Sequence changes in a minibinder against endoribonuclease YoeB

The target was the bacterial endoribonuclease YoeB.

Target sequence: MRSIVFDPKAFQQFNTWAIEDKKVYQKIVKLINDILRQPFSGIGKPEPLKSNLSGYWSRRITDEHRLVYRVNDSEIIIISCKFHYDTLGF

Starting binder sequence: SNIKYRIIFEPDPNSKDSKVKIKIEIIKSDSKKIEEAFKEAAERISKKLGVSVEVKDKNGNLILDVKGKRKSFFAYALAIYEELQKVEKEQ

Here is the predicted structure of the unmutated complex.
């Protein structure tokens, strides 16, 4: 089973959701658990990202927010769980 | 300065209890002050959550290895985040 890794900004966003909106927080947890089971299919309309985010995947949290992650053999690396990936500063 | 770290939730491969190993990997810190702040944070996390926290050194990187008996990977996340925020505010 893969480990779940948060970058510091993603960890901040995740824990801020736990305070500000428990429904969003619970959706993110549900998405992460589904990624652990099936990294590239399942809930949240998983899609591969392109260009400067090539190699990353996205799942929908809400209309405004996406879970952006990458998968290797041992890890699921979460780089963002707030805002749309078009607004990430890459 | 910005402190670079990663938060890693590791499942225990040999446990049906969904035990959680959490690593806080602090990357390339030469600052004795920053190292001491993270060691103090490890103590606060241990007291607040009732868990053991082992502090390790790996090639100049500080590892805070948190071990608890919770069913959810994320049960400790908010408390750990709050203690790490204190370190960041001190910088």
């Amino acid at each position: 089973m893969r480990s779940i890794v948060f970058d510091p900004k993603a960890f901040q966003q995740f824990n801020t959701w736990a305070i500000e909106d428990k429904k969003v927080y619970q959706k993110i947890v549900k998405l992460i658990n589904d990624i652990l089971r099936q990294p590239f299919s399942g809930i949240g309309k998983p899609e591969p990202l392109k260009s400067n985010l090539s190699g990353y995947w996205s799942r929908r949290i809400t209309d405004e927010h996406r879970l952006v992650y990458r998968v290797n053999d041992s890890e699921i690396i979460i780089i963002s769980c707030k805002f749309h990936y078009d607004t990430l500063g890459f | 300065s910005n402190i670079k770290y990663r938060i890693i939730f590791e499942p225990d491969p040999n446990s049906k209890d969904s035990k959680v190993k959490i690593k806080i990997e602090i990357i390339k810190s030469d600052s004795k002050k920053i190292e001491e702040a993270f060691k103090e944070a490890a103590e606060r996390i241990s007291k607040k959550l009732g868990v053991s926290v082992e502090v390790k050194d790996k090639n100049g990187n500080l590892i805070l290895d948190v071990k608890g008996k919770r069913k959810s990977f994320f049960a400790y996340a908010l408390a750990i985040y709050e203690e790490l925020q204190k370190v960041e505010k001190e910088q």

All structures and binding outcomes here came from prediction, and none was measured.

With Tyr5Val, the binder was predicted to hold the target less avidly than the starting design did. Tyr5, in the binder's first strand, had only grazed target Pro8, and valine made similarly faint contact with target Phe6. Such marginal contacts did little to explain the loss. Tyrosine was retained.

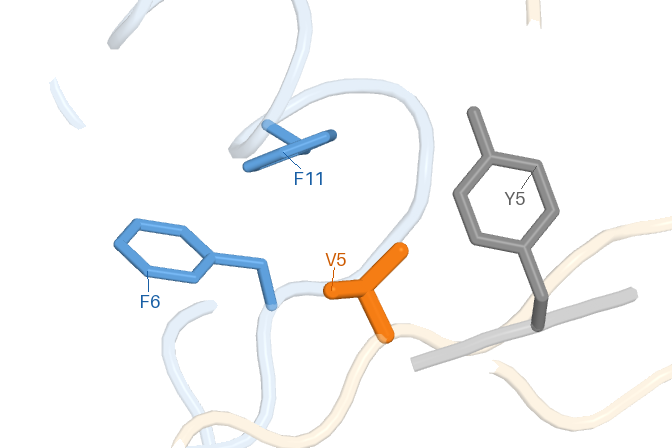
Tyr5Val near target Phe6 and Phe11, with the old binder laid onto the new pose, the old side chain gray, the new one orange and target residues blue. Each close-up shows one of several predicted models, with close polar atoms joined by dashes; the description keeps to bonds found in a majority of the models.

The Gly50Asn change was neutral for predicted binding. Neither glycine nor asparagine made lasting contact with the target from this binder loop. Binder Pro13 picked up a contact with target Met1, to no evident benefit, and the starting design stayed in place.

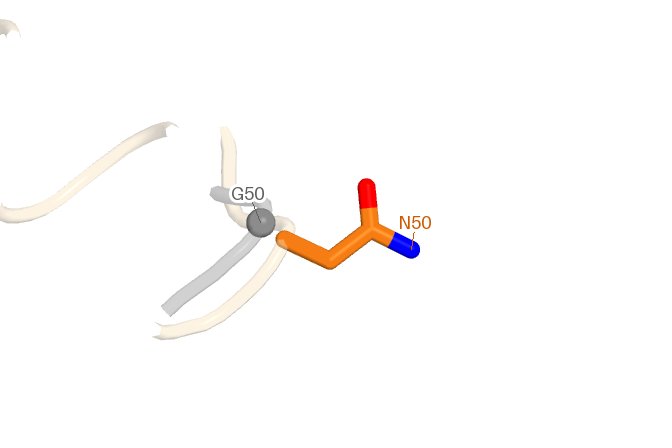
Gly50Asn, with no target residue close enough to be drawn.

The computed affinity of the double mutant Val20Pro and Ala42Gly came out ahead of the starting design. Position 20 lay in the binder's second strand and position 42 in its first helix, and neither engaged the target before or after. Elsewhere, binder Pro11 came to rest against target Ser3. Proline restricts the backbone and glycine loosens it, so a small adjustment of the fold may have been responsible, though neither change could be credited alone. Both were carried forward.

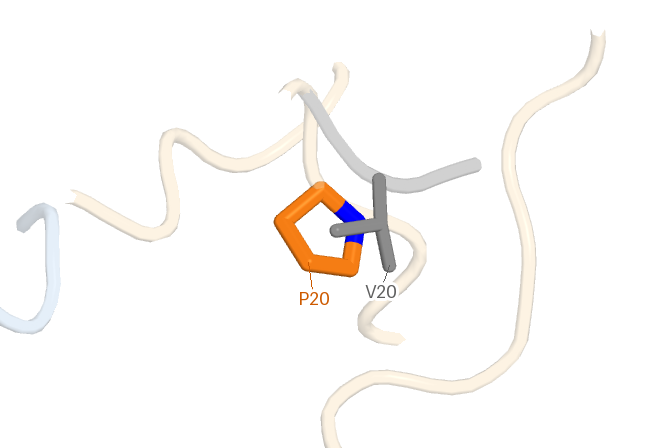
Val20Pro, with no target residue near enough to show.

The predicted outcome of Ser72Pro was a gain in binding to the target. This loop residue sat just ahead of the binder's second helix and had no stable target contact as serine or as proline. Proline may have stiffened the approach to the helix, where binder Phe73 and Phe74 met the target, but the contacts themselves offered no explanation. Pro72 joined Pro20 and Gly42 in the best design so far.

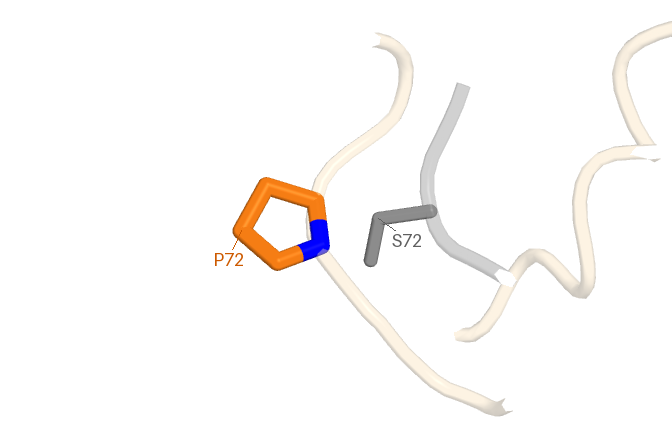
Ser72Pro, with no target residue within drawing range.

Against the target, the mutant combining Tyr5Lys and Phe74Val performed far worse in the predictions than the best design so far. Binder Tyr5 had by now settled against target Pro8, whereas lysine only brushed target Phe6, Asp7 and Pro8. In the second helix, Phe74 had covered target Phe6, Phe14, Val29 and Ile32, of which valine reached only Val29. Binder Ala77 also lost target Phe11, and binder Arg6 switched its salt bridge from target Glu75 to Asp7. Reduced hydrophobic packing was a plausible cause, but the blame could not be divided between the changes, and both were dropped.

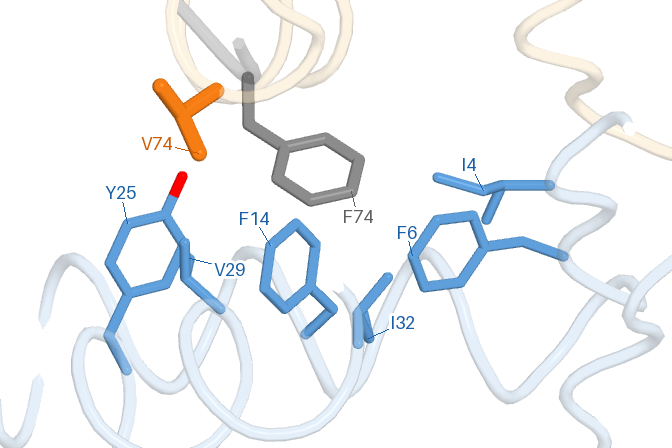
Phe74Val with target Ile4, Phe6, Phe14, Tyr25, Val29 and Ile32.

With Tyr81Thr, the binder was expected to bind much less avidly. From the second helix, the tyrosine had lain across target Phe11, Gln12 and Asn15. Threonine formed a hydrogen bond to Asn15 and stayed against it, but no longer reached Phe11 or Gln12. The new bond was apparently a poor exchange for the broad surface that an aromatic ring laid on this target helix, and Tyr81 was kept.

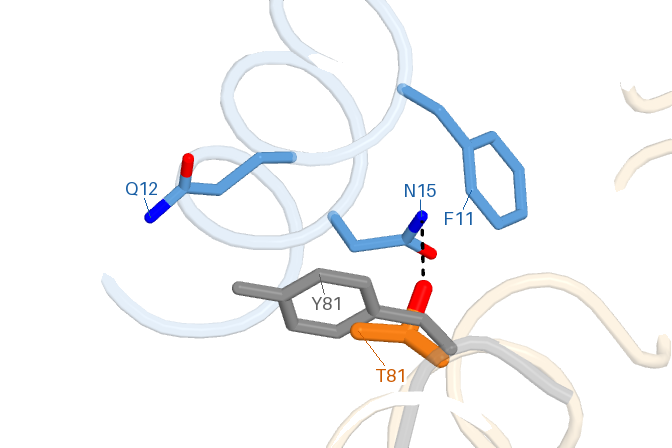
Tyr81Thr beside target Phe11, Gln12 and Asn15.

The Ile8Glu change hurt predicted binding badly. Ile8 had rested on target Val5, between binder Ile7 and Phe9, whose backbones were hydrogen bonded to the target's strand. Glutamate still touched Val5 and added a hydrogen bond to target Ser3, but it brought a negative charge close to target Glu75. That repulsion, along with the loss of a hydrophobic partner for Val5, probably outweighed the added contacts. Isoleucine stayed.

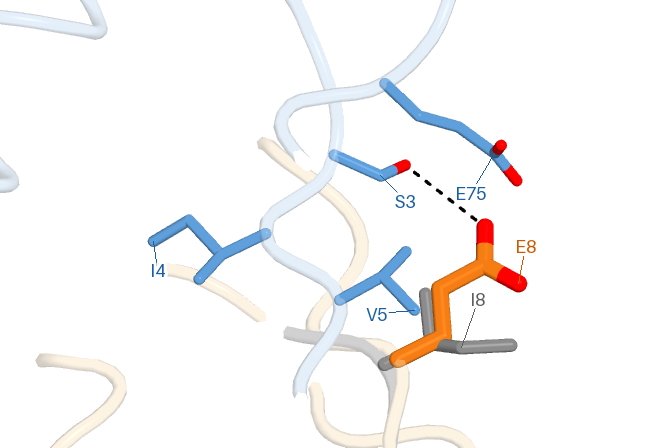
Ile8Glu with target Ser3, Ile4, Val5 and Glu75.

The modelled affinity of the Ala77Gln mutant came out even with the best design so far. Alanine, in the binder's second helix, had touched target Phe11. Glutamine extended to target Phe14 and Tyr25 as well, and hydrogen bonded to target Asn15 and Tyr25. The cost of ordering a flexible polar side chain and stripping its water may have cancelled what those contacts offered. The change was not adopted.

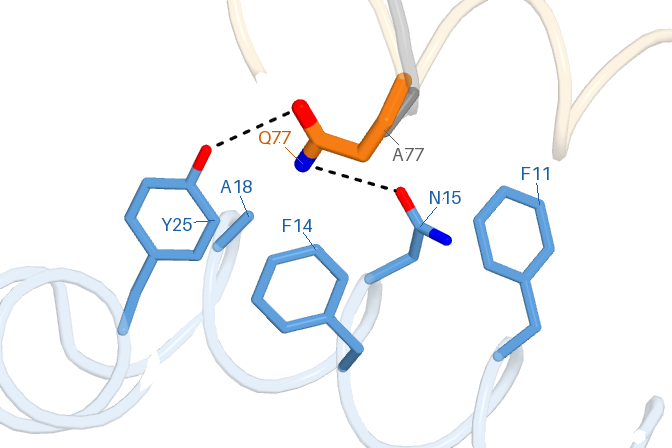
Ala77Gln among target Phe11, Phe14, Asn15, Ala18 and Tyr25.

The outcome of Phe9Ile was a large loss of predicted binding. This first-strand residue kept its backbone hydrogen bond with target Ile4 and its contact with target Phe6, but isoleucine lost the contact that phenylalanine had made with target Phe11. Since the strand pairing survived, the side chain was the likely cause: a shorter, branched group seemed unable to bridge the target's aromatic rings. Phe9 was retained.

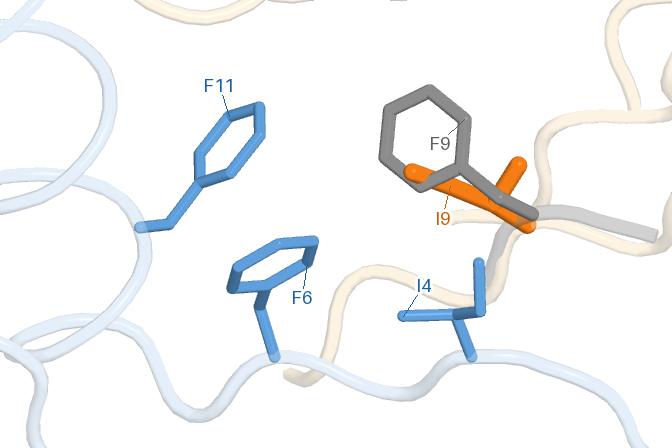
Phe9Ile next to target Ile4, Phe6 and Phe11.

Against the target, the Glu10Tyr mutant was computed to perform worse than the best design so far. Glutamate, in the first strand, had only skimmed target Ser3, and tyrosine leaned on it more fully. Farther along the strand, however, binder Tyr5 lost its hold on target Pro8. A large ring may have had little to gain from a small polar serine while disturbing the way the strand lay. The change was discarded.

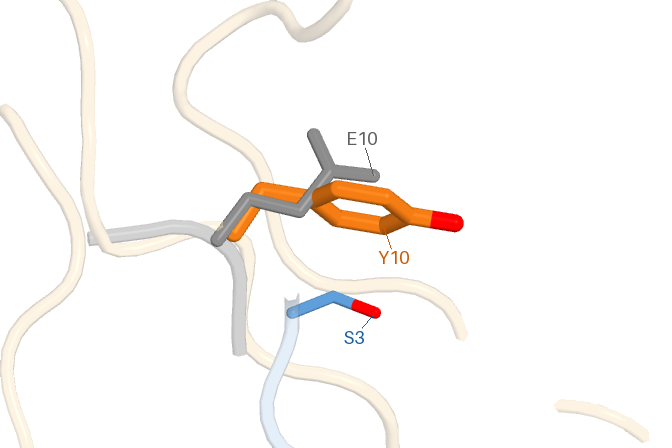
Glu10Tyr beside target Ser3.

With Ser29Gly, the binder was predicted to bind the target more avidly. This loop position had no persistent target contact in either form, but the first strand's contacts shifted. Binder Tyr5 moved from target Pro8 to target Phe11, and binder Arg6 gave up its salt bridge with target Glu75 to lie against target Asp7 and pair with its charge. A more flexible loop may have let the strand seat itself better. Gly29 was carried forward with Pro20, Gly42 and Pro72.

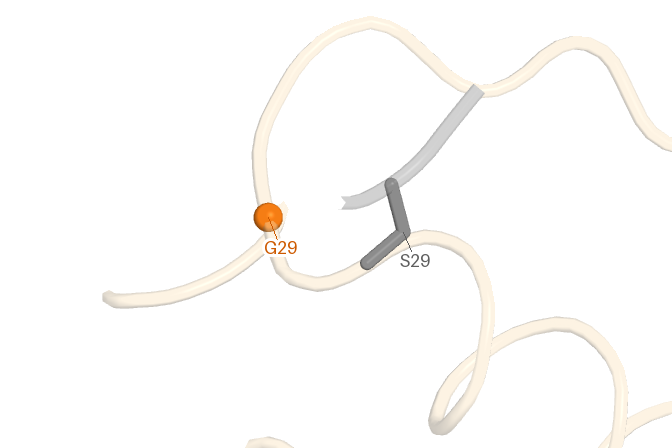
Ser29Gly, with the old binder laid onto the new pose and no target residue close enough to be drawn.

The Ile8Asp change hurt modelled binding. Like glutamate before it, aspartate kept the contact with target Val5 and hydrogen bonded to target Ser3 while placing a negative charge near target Glu75. Binder Ile27 also parted from target Pro8, and binder Ala77 from target Phe14. The losses with both acids suggested that this site was ill suited to negative charge, and Ile8 again stayed.

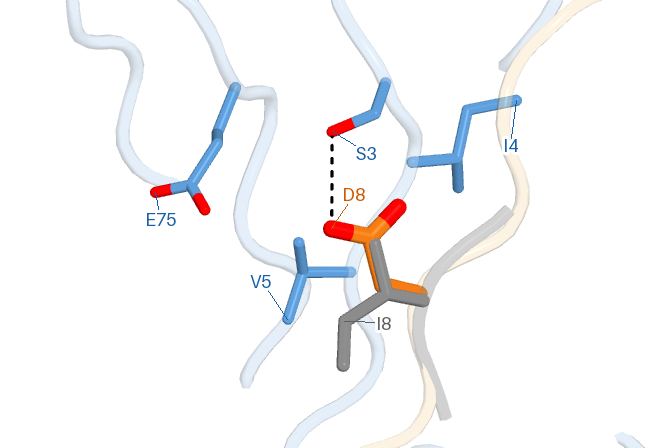
Ile8Asp with target Ser3, Ile4, Val5 and Glu75.

The predicted affinity of the Ala77Met mutant came out far behind the best design so far. Methionine touched target Phe11 and Phe14, just as alanine did in this design. The losses appeared along the first strand, where binder Phe9 left target Phe6 and binder Pro11 left target Arg2 and Ser3. Size alone was an unlikely explanation, because glutamine had been tolerated earlier. Methionine may have displaced the strand without offering glutamine's compensating hydrogen bonds. Alanine was kept.

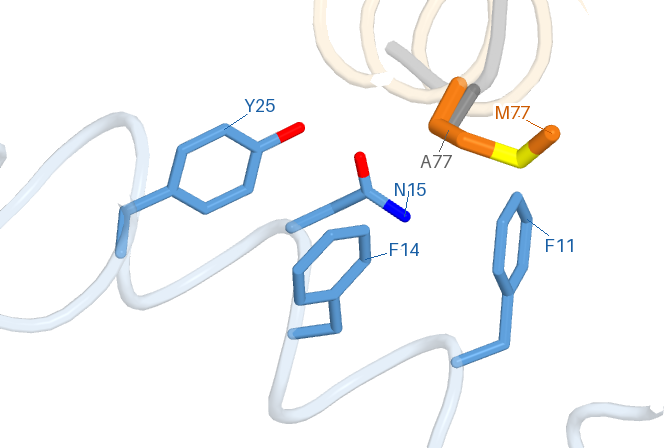
Ala77Met among target Phe11, Phe14, Asn15 and Tyr25.

The computed outcome of Leu78Ala was a steep loss of binding. Leucine, in the second helix, had lain against target Asn15 and Ile19, with a backbone hydrogen bond to Asn15. Alanine retained only a glancing contact with Asn15, and neighbouring binder Ala77 lost target Phe14. A methyl group was probably too short to reach Ile19 and keep the helices snug against each other. Leu78 remained.

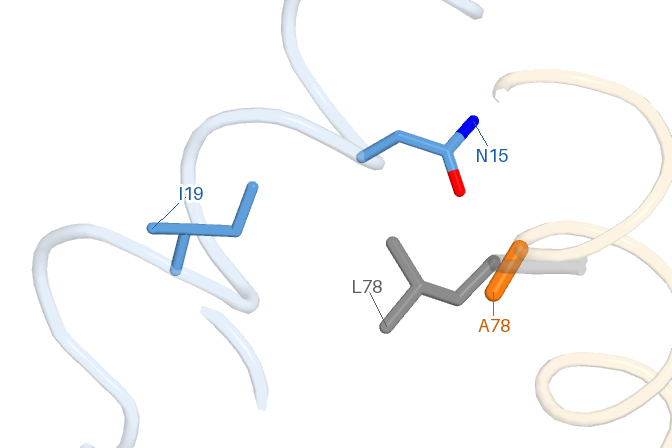
Leu78Ala facing target Asn15 and Ile19.

Against the target, the mutant carrying Arg6Gly and Leu78Tyr was predicted to perform far worse than the best design so far. Glycine gave up the arginine's contacts with target Val5 and Asp7, salt bridge included, and merely grazed target Phe6. Tyrosine preserved the leucine's contacts with target Asn15 and Ile19, along with the backbone hydrogen bond. This pointed toward position 6, where glycine could also have weakened the strand, but neither change was tested alone. Neither was carried forward.

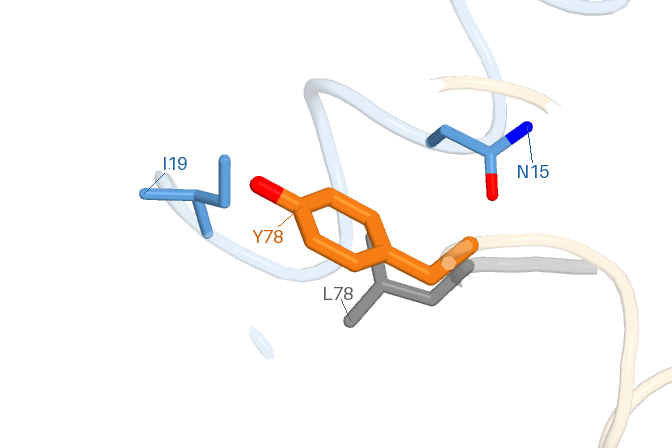
Leu78Tyr facing target Asn15 and Ile19.

With Phe74Trp, the binder was expected to hold the target less avidly. In the best design so far, Phe74 sat against target Phe14, Tyr25 and Val29. Tryptophan kept Tyr25 and Val29, added a backbone hydrogen bond to Tyr25 and reached target Asn33, while binder Phe73 took over the contact with Phe14. Binder Arg6 swung back from target Asp7 to Glu75, and binder Ile27 lost target Pro8. The larger ring seemed to have shifted the binder on the target, and it was not kept.

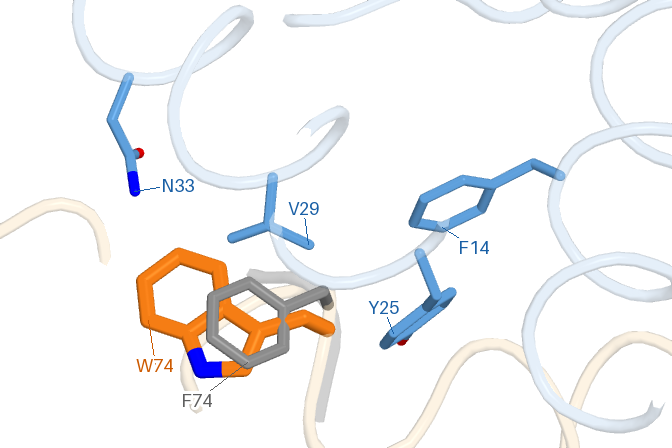
Phe74Trp with target Phe14, Tyr25, Val29 and Asn33.

The paired Lys4Glu and Lys19Leu changes were neutral for computed binding. In the first strand, glutamate rested on target Pro8, which lysine had barely reached, while loop position 19 had no stable target contact either way. Binder Phe73 lost its contacts with target Ile4 and Ile32, so gains and losses may have offset each other. Both lysines were retained.

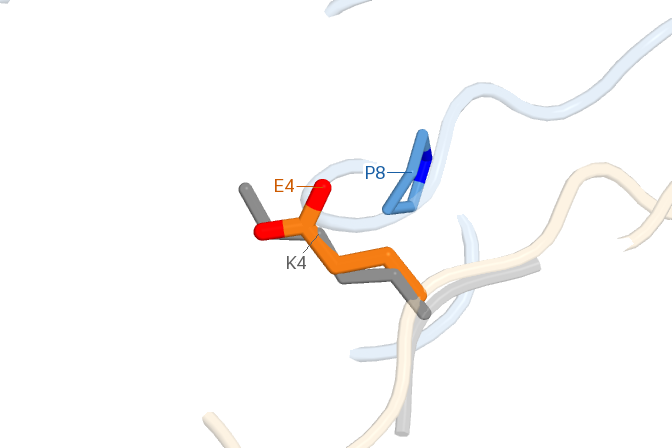
Lys4Glu beside target Pro8.

The predicted affinity of the Phe74Asp mutant came out about even with the best design so far. Aspartate stayed against target Tyr25 and Val29 but lost target Phe14, which binder Phe73 picked up. Such tolerance of a charge beside hydrophobic residues was not well explained by the contacts, since Phe73 had also covered Phe14 in the tryptophan mutant. It did suggest that a ring at position 74 was dispensable, and it cautioned against blaming valine alone for the loss with Tyr5Lys and Phe74Val. Phe74 stayed.

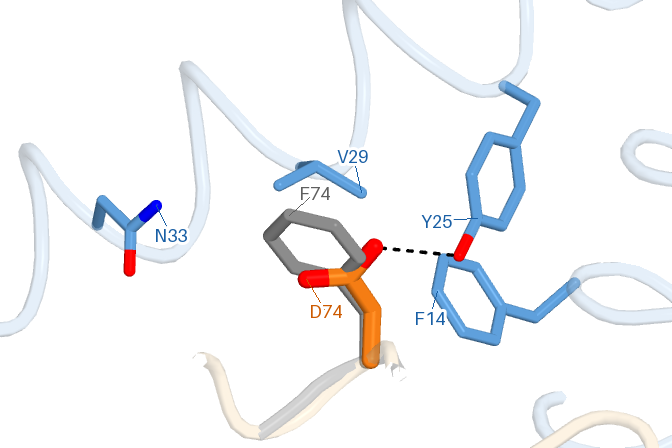
Phe74Asp with target Phe14, Tyr25, Val29 and Asn33.

The best design overall carried Val20Pro, Ser29Gly, Ala42Gly and Ser72Pro. It was predicted to bind far better than the starting design, and its interface was modelled with confidence.

Final binder sequence: SNIKYRIIFEPDPNSKDSKPKIKIEIIKGDSKKIEEAFKEAGERISKKLGVSVEVKDKNGNLILDVKGKRKPFFAYALAIYEELQKVEKEQ

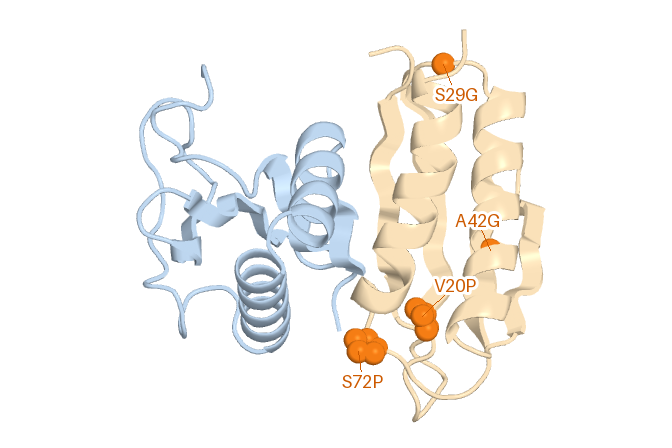
The whole final complex, with the target pale blue, the binder pale orange and the side chains that differ from the start as orange spheres.

The predictions favored a binder that paired one strand with the target's strand and laid a helix over the adjoining hydrophobic surface. Binder Ile7 and Phe9 supplied backbone hydrogen bonds to target Phe6 and Ile4, respectively, and binder Tyr5, Ile7, Phe9, Ala77, Ile80 and Tyr81 gathered around target Phe11. The clearest preferences were for aromatic rings at binder positions 9 and 81, an uncharged hydrophobic side chain at 8 against target Val5, and one at 78 long enough to reach target Ile19. Binder Tyr5 fared better than valine, and Arg6 paired with target Asp7, although its contribution was never isolated. Binder position 77 accepted alanine or glutamine, and 74 accepted phenylalanine or aspartate.

The predictions disfavored acids at binder position 8, near target Glu75, as well as smaller side chains at 9, 78 and 81, tyrosine at 10, tryptophan at 74 and methionine at 77. Added hydrogen bonds were no guarantee of improvement. Every predicted gain came from mutants that placed proline or glycine away from the contact surface and left the interface residues unchanged.